The binder, a nanobody (VHH), covers a patch where one face of a helix lies beside the edge of a strand on the periplasmic domain of GspL/EpsL from Enterobacteriaceae. GspL is an inner-membrane component of the type II secretion system.

Target sequence: YNEAVPLLYHLQTLLLEHPELQLMEANYSQKQKSLTLKMSAKSEANIDRFCELTQSWLPMEKTEKDPVSGVWTVRNSGK

Starting binder sequence: QVQLQESGGGLVQAGGSLRLSCAAAGRTSIVLVMGWFRQAPGKEREFVGTMLWGVGRTYYADSVKGRFIISRDNAKNTVYLQMNSLKPEDTAVYYCAAGFNNSRDDSAFAYWGQGTQVTVSS

The predicted pose of the binder on its target:
Amino acid sequence: YNEAVPLLYHLQTLLLEHPELQLMEANYSQKQKSLTLKMSAKSEANIDRFCELTQSWLPMEKTEKDPVSGVWTVRNSGK
Amino acid sequence: QVQLQESGGGLVQAGGSLRLSCAAAGRTSIVLVMGWFRQAPGKEREFVGTMLWGVGRTYYADSVKGRFIISRDNAKNTVYLQMNSLKPEDTAVYYCAAGFNNSRDDSAFAYWGQGTQVTVSS
Repeated sequence: YNEAVPLLYHLQTLLLEHPELQLMEANYSQKQKSLTLKMSAKSEANIDRFCELTQSWLPMEKTEKDPVSGVWTVRNSGK
Repeated sequence: QVQLQESGGGLVQAGGSLRLSCAAAGRTSIVLVMGWFRQAPGKEREFVGTMLWGVGRTYYADSVKGRFIISRDNAKNTVYLQMNSLKPEDTAVYYCAAGFNNSRDDSAFAYWGQGTQVTVSS
């Protein structure tokens, strides 16, 4: 059973509301209890807003941007 | 990386029913959209329907609305296609597809199964 399933409802709801964001990849690590997203957007501000909106159900932060593809990596923040 | 495997295809008489299954396997990868496409000989691959995995919403091509039902088993990472009132024109290879973004366009789907043949005889 996938522990990420409750998070998927919130994530998909947010992505449906924000068509300026495109999810390219999503991974969940049971060992680290972490969700990692690869996202493209029209601007960095779109990614910043995404991270703001996720705070209510999962704190997430930008960790890096691929310099070739321009895709941002977003991961739930540690405590 | 997500591997998709379809099953449940076969030969059925017109008016009959068939249920396809698509199991998704991957250690860490997750998907948000799973769907079904089909391709008849000599035709382009066409959209059949999708399930938005997170919110549970489904969408169907007009040609199958009311006859085909997509459902899921969250615990098994499996999506189903229940095909009722089958017609000879439903004969095709049926493909399971998965991705991240809501779309009817096959180019938007990152992962594909090998296909399962459905043949509807008159």

Both chains are numbered sequentially as shown, so binder numbers do not follow an antibody scheme. On the target, the helix contributes L8, Y9, L11, Q12 and L16, and the strand runs from Q22 to Y28. The patch is largely hydrophobic, with polar groups at Q12, Q22 and N27.

In the starting design, CDR1 lies along the strand: T28 and I30 pair backbone to backbone with target Y28 and A26, and S29 hydrogen-bonds to N27. The side chains of I30 and L32 reach the helix. CDR2 sits over Q12 and L16 through L52, G54 and V55. In CDR3, F100 covers L23 to A26, while N101 hydrogen-bonds to Q22 and to the backbone of L23.

All structures and effects described here are computed from modelled interfaces; none was measured by experiment. Each design is compared with the incumbent, which at first is the starting design.

## Design 1: S29->K + I30->T

Both substitutions fall in CDR1. S29 hydrogen-bonds to target N27; I30 packs against L8 and A26 and pairs with the backbone of A26. The design scores far below the incumbent, which stays. The model finds no placement it trusts, so no new contacts can be read. Threonine is more polar than isoleucine, which may suit the hydrophobic L8 and A26 poorly.

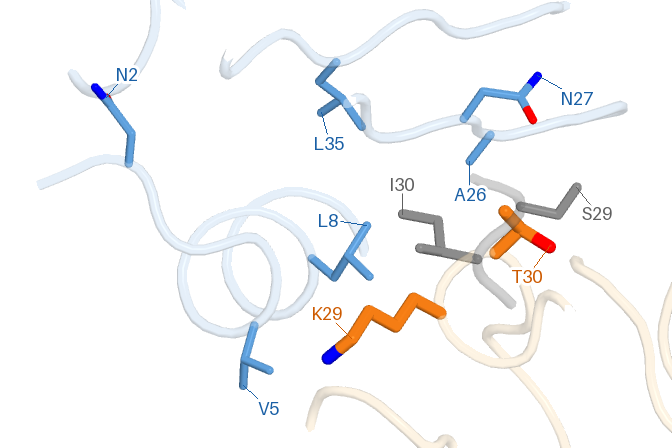
Close-up of S29->K and I30->T near target residues N2, V5, L8, A26, N27 and L35, with the old side chains gray, the new ones orange and the target's residues blue. In every panel, a dashed line is a polar contact in that particular model; the description keeps to bonds found in a majority of the models.

## Design 2: S29->W + L32->H

S29 is again the residue bonded to N27. L32, further along CDR1, packs on target L8, L11 and L23, and its backbone hydrogen-bonds to Q12. By the model, this design is much less likely to bind, and the incumbent is kept. Its position on the target remains uncertain. Histidine is more polar than leucine, a probable handicap among three target leucines.

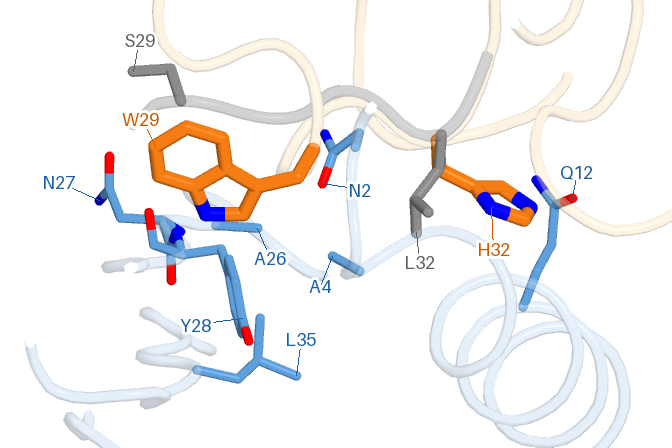
Close-up of S29->W and L32->H, with the variant laid onto the earlier design's pose, near target residues N2, A4, Q12, A26, N27, Y28 and L35.

## Design 3: L52->I + F100->L + N102->S

Here CDR2 and CDR3 change together. L52 packs on target L16, F100 covers L23, M24, E25 and A26, and N102 only grazes L16. The combination is predicted to be strongly deleterious, so the incumbent stands. The binder settles in a different pose: I52 now meets L23, M24 and E25, L100 moves to A4, L7, L8 and Y28, and S102 bonds to the backbone of A26. Losing the aromatic ring of F100 may loosen the original arrangement, but the three changes cannot be separated.

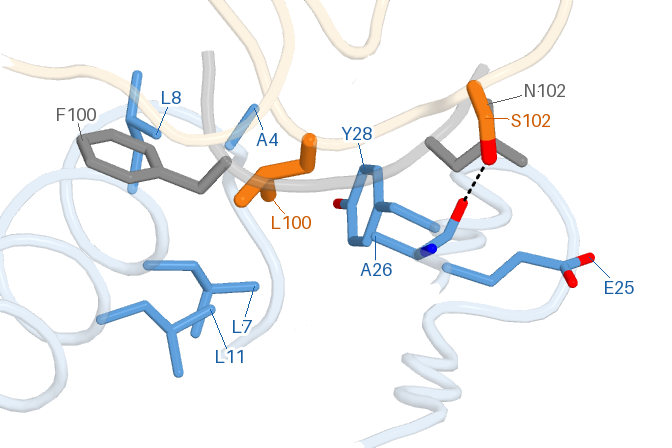
Close-up of F100->L and N102->S, with the old binder laid onto the new pose, near target residues A4, L7, L8, L11, E25, A26 and Y28.

## Design 4: V55->G + S107->A

V55 in CDR2 packs on target Y9, Q12 and L16, and its backbone hydrogen-bonds to Q12. S107, in CDR3, has no steady contact with the target. The pair is predicted to diminish binding greatly; the incumbent remains. No reliable pose emerges. Glycine has no side chain to replace valine's packing, which is the likelier problem, though S107->A was not tested alone.

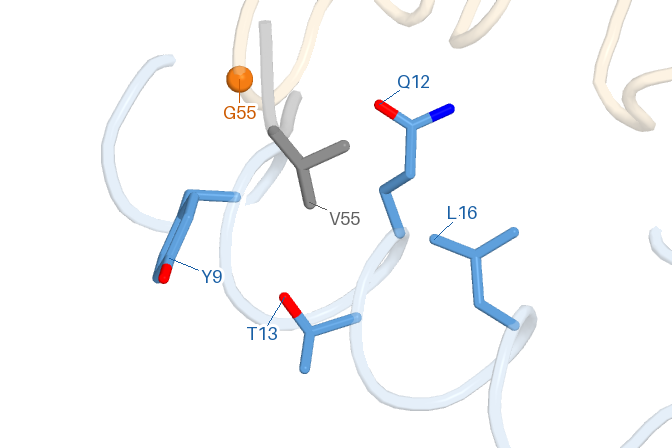
Close-up of V55->G near target residues Y9, Q12, T13 and L16.

## Design 5: V55->Y + F100->Y

The same V55 now becomes tyrosine, as does F100, the residue lying over L23 to A26. This is a far poorer predicted binder than the incumbent, which is retained. The model again gives no dependable interface to inspect. Tyrosine is much larger than valine and may not fit against Y9, Q12 and L16, although the change at F100 could also contribute.

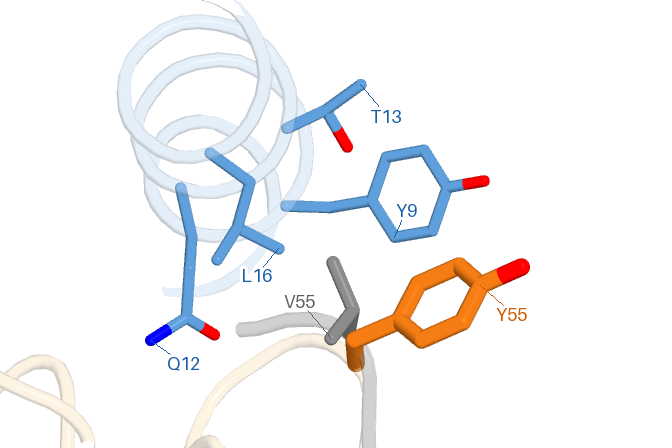
Close-up of V55->Y, with the variant laid onto the earlier design's pose, near target residues Y9, Q12, T13 and L16.

## Design 6: T28->E + S29->T

T28 pairs backbone to backbone with target Y28, and its neighbor S29 holds N27 by a hydrogen bond. Together the substitutions are predicted to boost binding, and this design becomes the incumbent. E28 keeps the backbone pairing and adds packing on Y28 and S29; T29 keeps the bond to N27; I30 now also packs on Y28. Glutamate's longer side chain probably supplies the extra coverage, but the gain belongs to the pair.

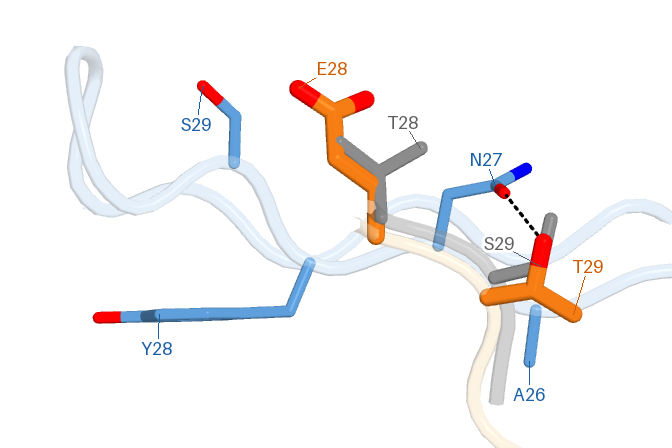
Close-up of T28->E and S29->T near target residues A26, N27, Y28 and S29.

## Design 7: I30->Y + W53->H

In the incumbent, I30 packs on L8, A26 and Y28 and pairs with the backbone of A26. W53, in CDR2, makes only marginal contact with L8 and Q12. The new design scores below the incumbent, which is kept. Yet Y30 preserves the backbone pairing, hydrogen-bonds to N2 and packs on N2, A4, L8 and Y28, while L32 gains contact with Q12. H53 still only skims Q12. The contacts do not explain the poorer result.

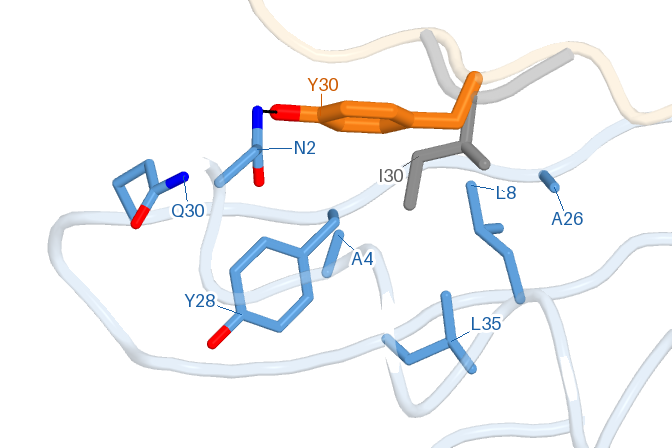
Close-up of I30->Y near target residues N2, A4, L8, A26, Y28, Q30 and L35.

## Design 8: T29->N + I30->F + L32->K

Three CDR1 residues change: T29, bonded to N27; I30, set against L8, A26 and Y28; and L32, packed among L8, L11 and L23. The model rates the design much less likely to bind, and the incumbent is unchanged. No confident arrangement is available. Placing lysine's positive charge among target leucines is a plausible cause, though the other two substitutions may share it.

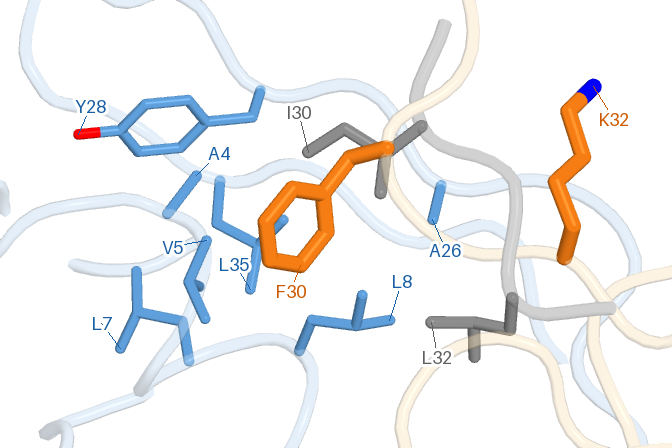
Close-up of I30->F and L32->K near target residues A4, V5, L7, L8, A26, Y28 and L35.

## Design 9: F100->V + N101->W

These neighbors lie at the strand end of CDR3. F100 packs on target L23, M24, E25 and A26; the side chain of N101 hydrogen-bonds to the backbone of L23. The outcome is predicted to be severely deleterious, and the incumbent stays in place. Its interface cannot be read with confidence. Valine is smaller than phenylalanine and would probably cover less of the strand, but the effect of tryptophan at 101 is not isolated.

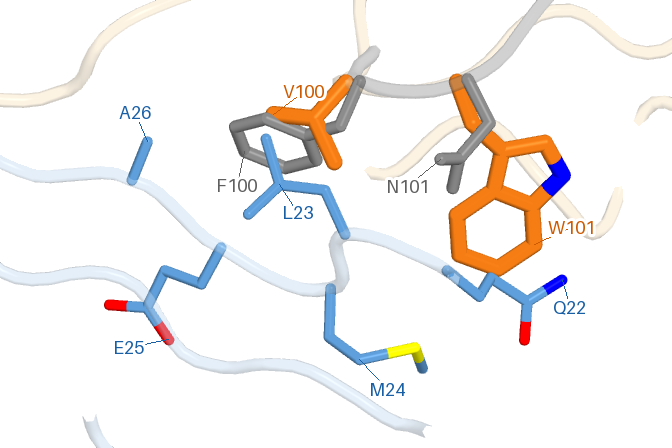
Close-up of F100->V and N101->W near target residues Q22, L23, M24, E25 and A26.

## Design 10: E28->R + V55->Y

E28 pairs with the backbone of Y28 and packs on Y28 and S29. V55 rests on Y9, Q12 and L16, with a backbone hydrogen bond to Q12. Compared with the incumbent, this is a far poorer predicted binder and is not carried forward. No trustworthy pose results. Tyrosine's bulk at 55 is again a possible cause, but the charge reversal at 28 is an equally untested one.

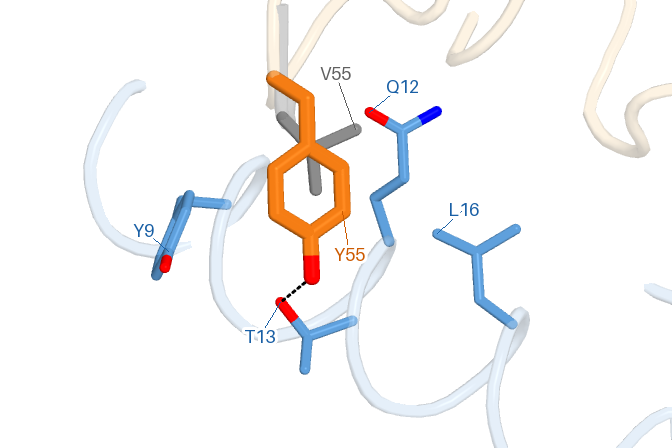
Close-up of V55->Y near target residues Y9, Q12, T13 and L16.

## Design 11: I30->H + N102->L

I30 is the CDR1 residue packed on L8, A26 and Y28, and N102 is the CDR3 residue that just meets L16. Their joint replacement scores far below the incumbent, which holds. The binder shifts to another pose, in which H30 has no steady target contact and L102 packs on L23, M24, E25 and A26, also pairing with the backbone of A26. Hydrophobic leucine may be drawn to the strand face that F100 covers in the incumbent.

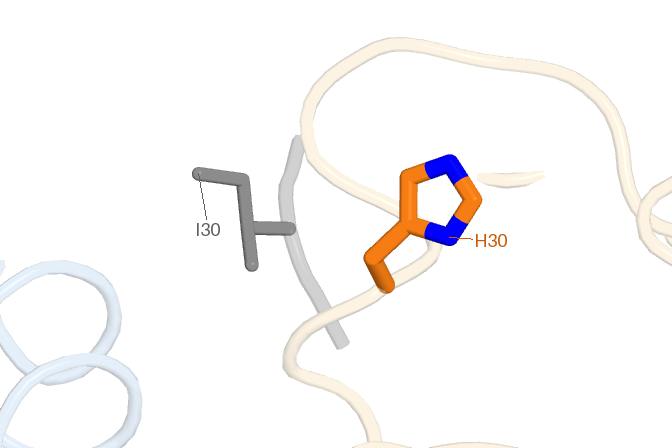
Close-up of I30->H, with the old binder laid onto the new pose; no target residue is close enough to be drawn.

## Design 12: W53->L + N102->K

Both original residues touch the target only lightly: W53 at L8 and Q12, N102 at L16. The model predicts the pair to be beneficial, and the design replaces the incumbent. L53 forms a backbone hydrogen bond to Q12, and K102 packs on L16. The hydrocarbon part of lysine's long side chain probably suits a leucine, though the two contributions remain unseparated.

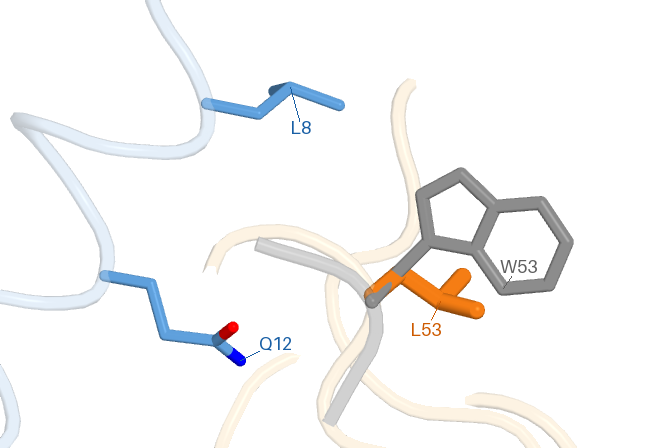
Close-up of W53->L near target residues L8 and Q12.

## Design 13: T29->I + I30->F + L52->H

T29 bonds to N27, I30 packs on L8, A26 and Y28 and pairs with A26, and L52 packs on L16. Changing all three is predicted to weaken binding heavily, so the incumbent persists. F30 spreads over L8, L11, A26, N27, Y28 and L35 but loses the backbone pairing, and H52 bonds to Q12 instead of packing on L16. I29 barely reaches A26 and N27, and L32 no longer packs on L23. Isoleucine's side chain cannot hydrogen-bond to N27, which may be part of the cost.

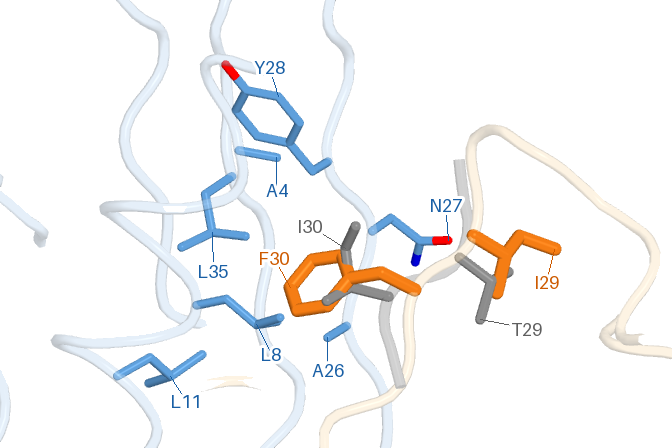
Close-up of T29->I and I30->F near target residues A4, L8, L11, A26, N27, Y28 and L35.

## Design 14: V33->F + L52->P + G54->Y

V33 scarcely meets Q12, L52 packs on L16, and G54 offers a backbone hydrogen bond to Q12. With all three replaced, the design is a better predicted binder and becomes the incumbent. Y54 keeps the backbone bond and packs on L8 and Q12, F33 lightly meets Q12 and L16, and P52 has only slight contact with Q12. V55 trades L16 for T13, and L32 loses L8. Tyrosine's large aromatic side chain, where glycine had none, is the most visible addition, but the gain cannot be assigned to it alone.

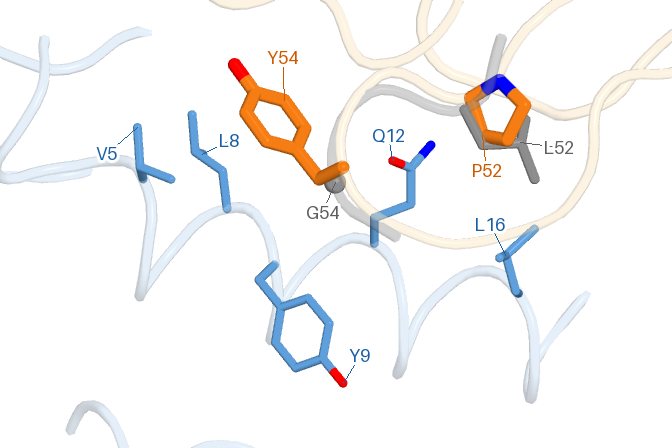
Close-up of L52->P and G54->Y near target residues V5, L8, Y9, Q12 and L16.

## Design 15: I30->V + L32->Q

In this incumbent, I30 packs on L8, A26, N27 and Y28 and pairs with A26; L32 packs on L11 and L23 and bonds through its backbone to Q12. The variant scores below it and is set aside. V30 keeps everything but the contact with Y28, and Q32 keeps its backbone bond and L23 but loses L11. Both new side chains appear less suited to hydrophobic packing, valine being smaller and glutamine polar.

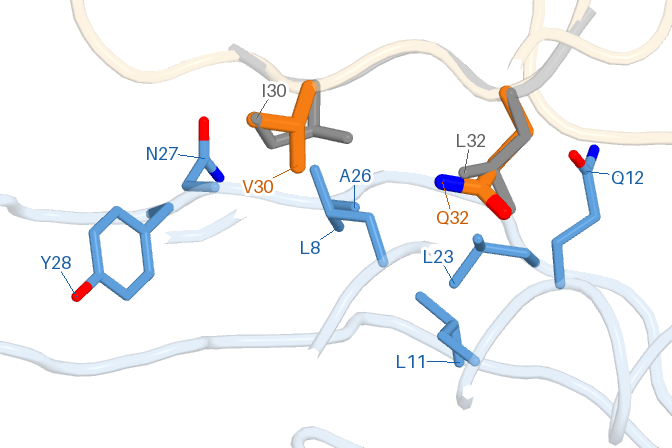
Close-up of I30->V and L32->Q near target residues L8, L11, Q12, L23, A26, N27 and Y28.

## Design 16: V55->T + F100->I

V55 packs on Y9, Q12 and T13, with a backbone bond to Q12, and F100 spans L23 to A26. Their replacement is predicted to diminish binding, leaving the incumbent in place. T55 reproduces all of valine's listed contacts. I100 loses A26, and elsewhere T29 loses its bond to N27 and L32 its packing on L11 and L23. Isoleucine lacks phenylalanine's flat aromatic ring, which may matter here, but the pair does not prove it.

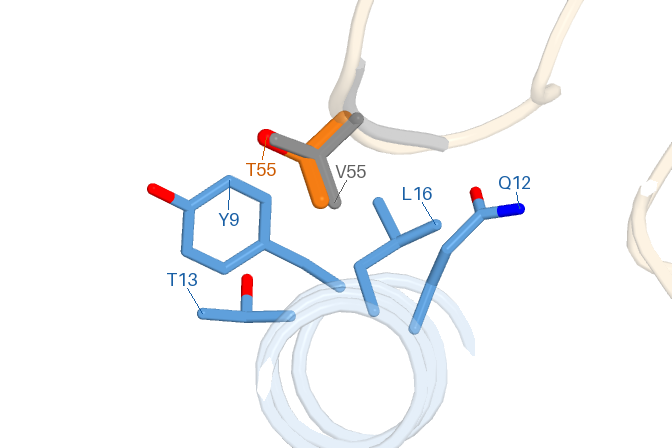
Close-up of V55->T near target residues Y9, Q12, T13 and L16.

## Design 17: E28->H + I30->L + L53->Q

E28 and I30 both pair with the target strand through their backbones, at Y28 and A26, and both also pack there. L53 bonds to Q12 through its backbone. The model considers the triple variant far less likely to bind, and the incumbent is retained. L30 keeps its packing and Q53 its bond, while L32 gains contact with Q12; but H28 only brushes N27 and Y28, and both backbone pairings vanish. That loss is the probable weakness, whichever substitution causes it.

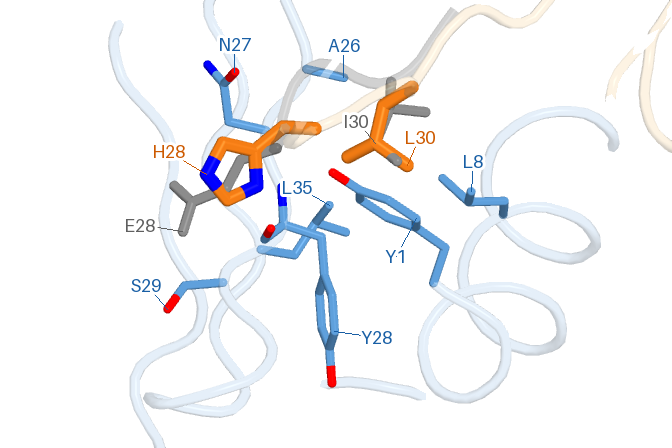
Close-up of E28->H and I30->L near target residues Y1, L8, A26, N27, Y28, S29 and L35.

## Design 18: E28->P + F100->L

E28 provides its backbone pairing with Y28 and packing on Y28 and S29; F100 covers L23, M24, E25 and A26. The design is a poorer predicted binder than the incumbent, which does not change. P28 has no steady contact, and L100 reaches only L23 and E25. Also gone are T29's bond to N27, I30's pairing with A26 and L32's packing on L23. Proline's rigid ring may disturb the CDR1 backbone, though the change at 100 is not excluded.

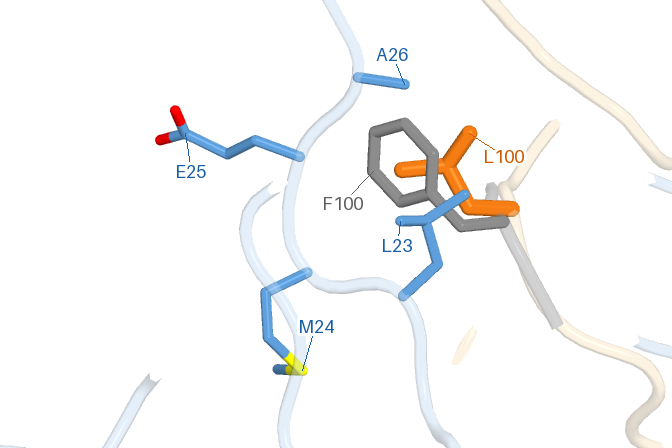
Close-up of F100->L near target residues L23, M24, E25 and A26.

## The final design

The best predicted design is the one formed by V33->F + L52->P + G54->Y on top of the earlier gains. It differs from the start by T28->E, S29->T, V33->F, L52->P, W53->L, G54->Y and N102->K, and scores far above it.

Final binder sequence: QVQLQESGGGLVQAGGSLRLSCAAAGRETIVLFMGWFRQAPGKEREFVGTMPLYVGRTYYADSVKGRFIISRDNAKNTVYLQMNSLKPEDTAVYYCAAGFNKSRDDSAFAYWGQGTQVTVSS

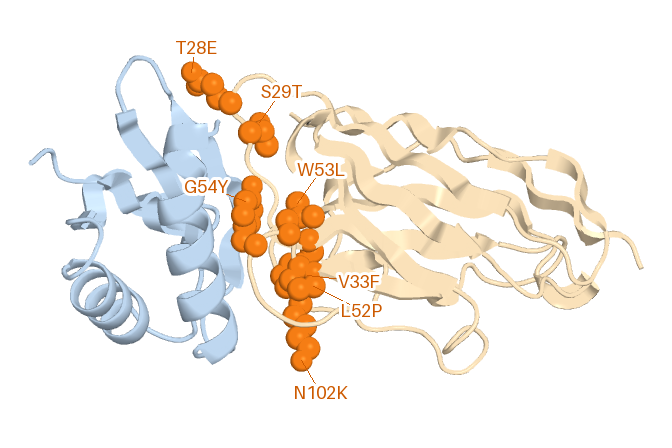
The whole final complex, with the target pale blue, the binder pale orange, and the side chains that differ from the start shown as orange spheres.

## What this surface wants from a binder

The predictions favor a CDR1 that pairs with the target strand and fills the groove beside it. Position 28 does best with glutamate, and position 29 with a small hydroxyl residue, serine or threonine, that bonds to N27. Position 30 favors isoleucine: smaller, larger and more polar replacements all appear in losing designs, even when many contacts survive. Position 32 favors leucine over histidine, lysine or glutamine.

In CDR2, backbone bonds to Q12 recur, joined by tyrosine at 54 over L8 and Q12. Valine remains the preferred residue at 55; glycine, tyrosine and threonine all occur in poorer designs. Leucine at 53 and proline at 52 belong to improved combinations, but their separate value is unknown.

In CDR3, phenylalanine at 100 is favored for covering L23 to A26. Leucine, isoleucine, valine and even tyrosine accompany losses there, so aromaticity alone may not suffice. Asparagine at 101 bonds to Q22 and L23, and lysine at 102 suits L16, whereas serine or leucine at 102 coincides with a changed pose.

What the predictions advise against is polar or charged side chains facing the target's leucines, and changes that cost the strand pairing. Since every design combined substitutions, these are preferences to test singly, not settled rules.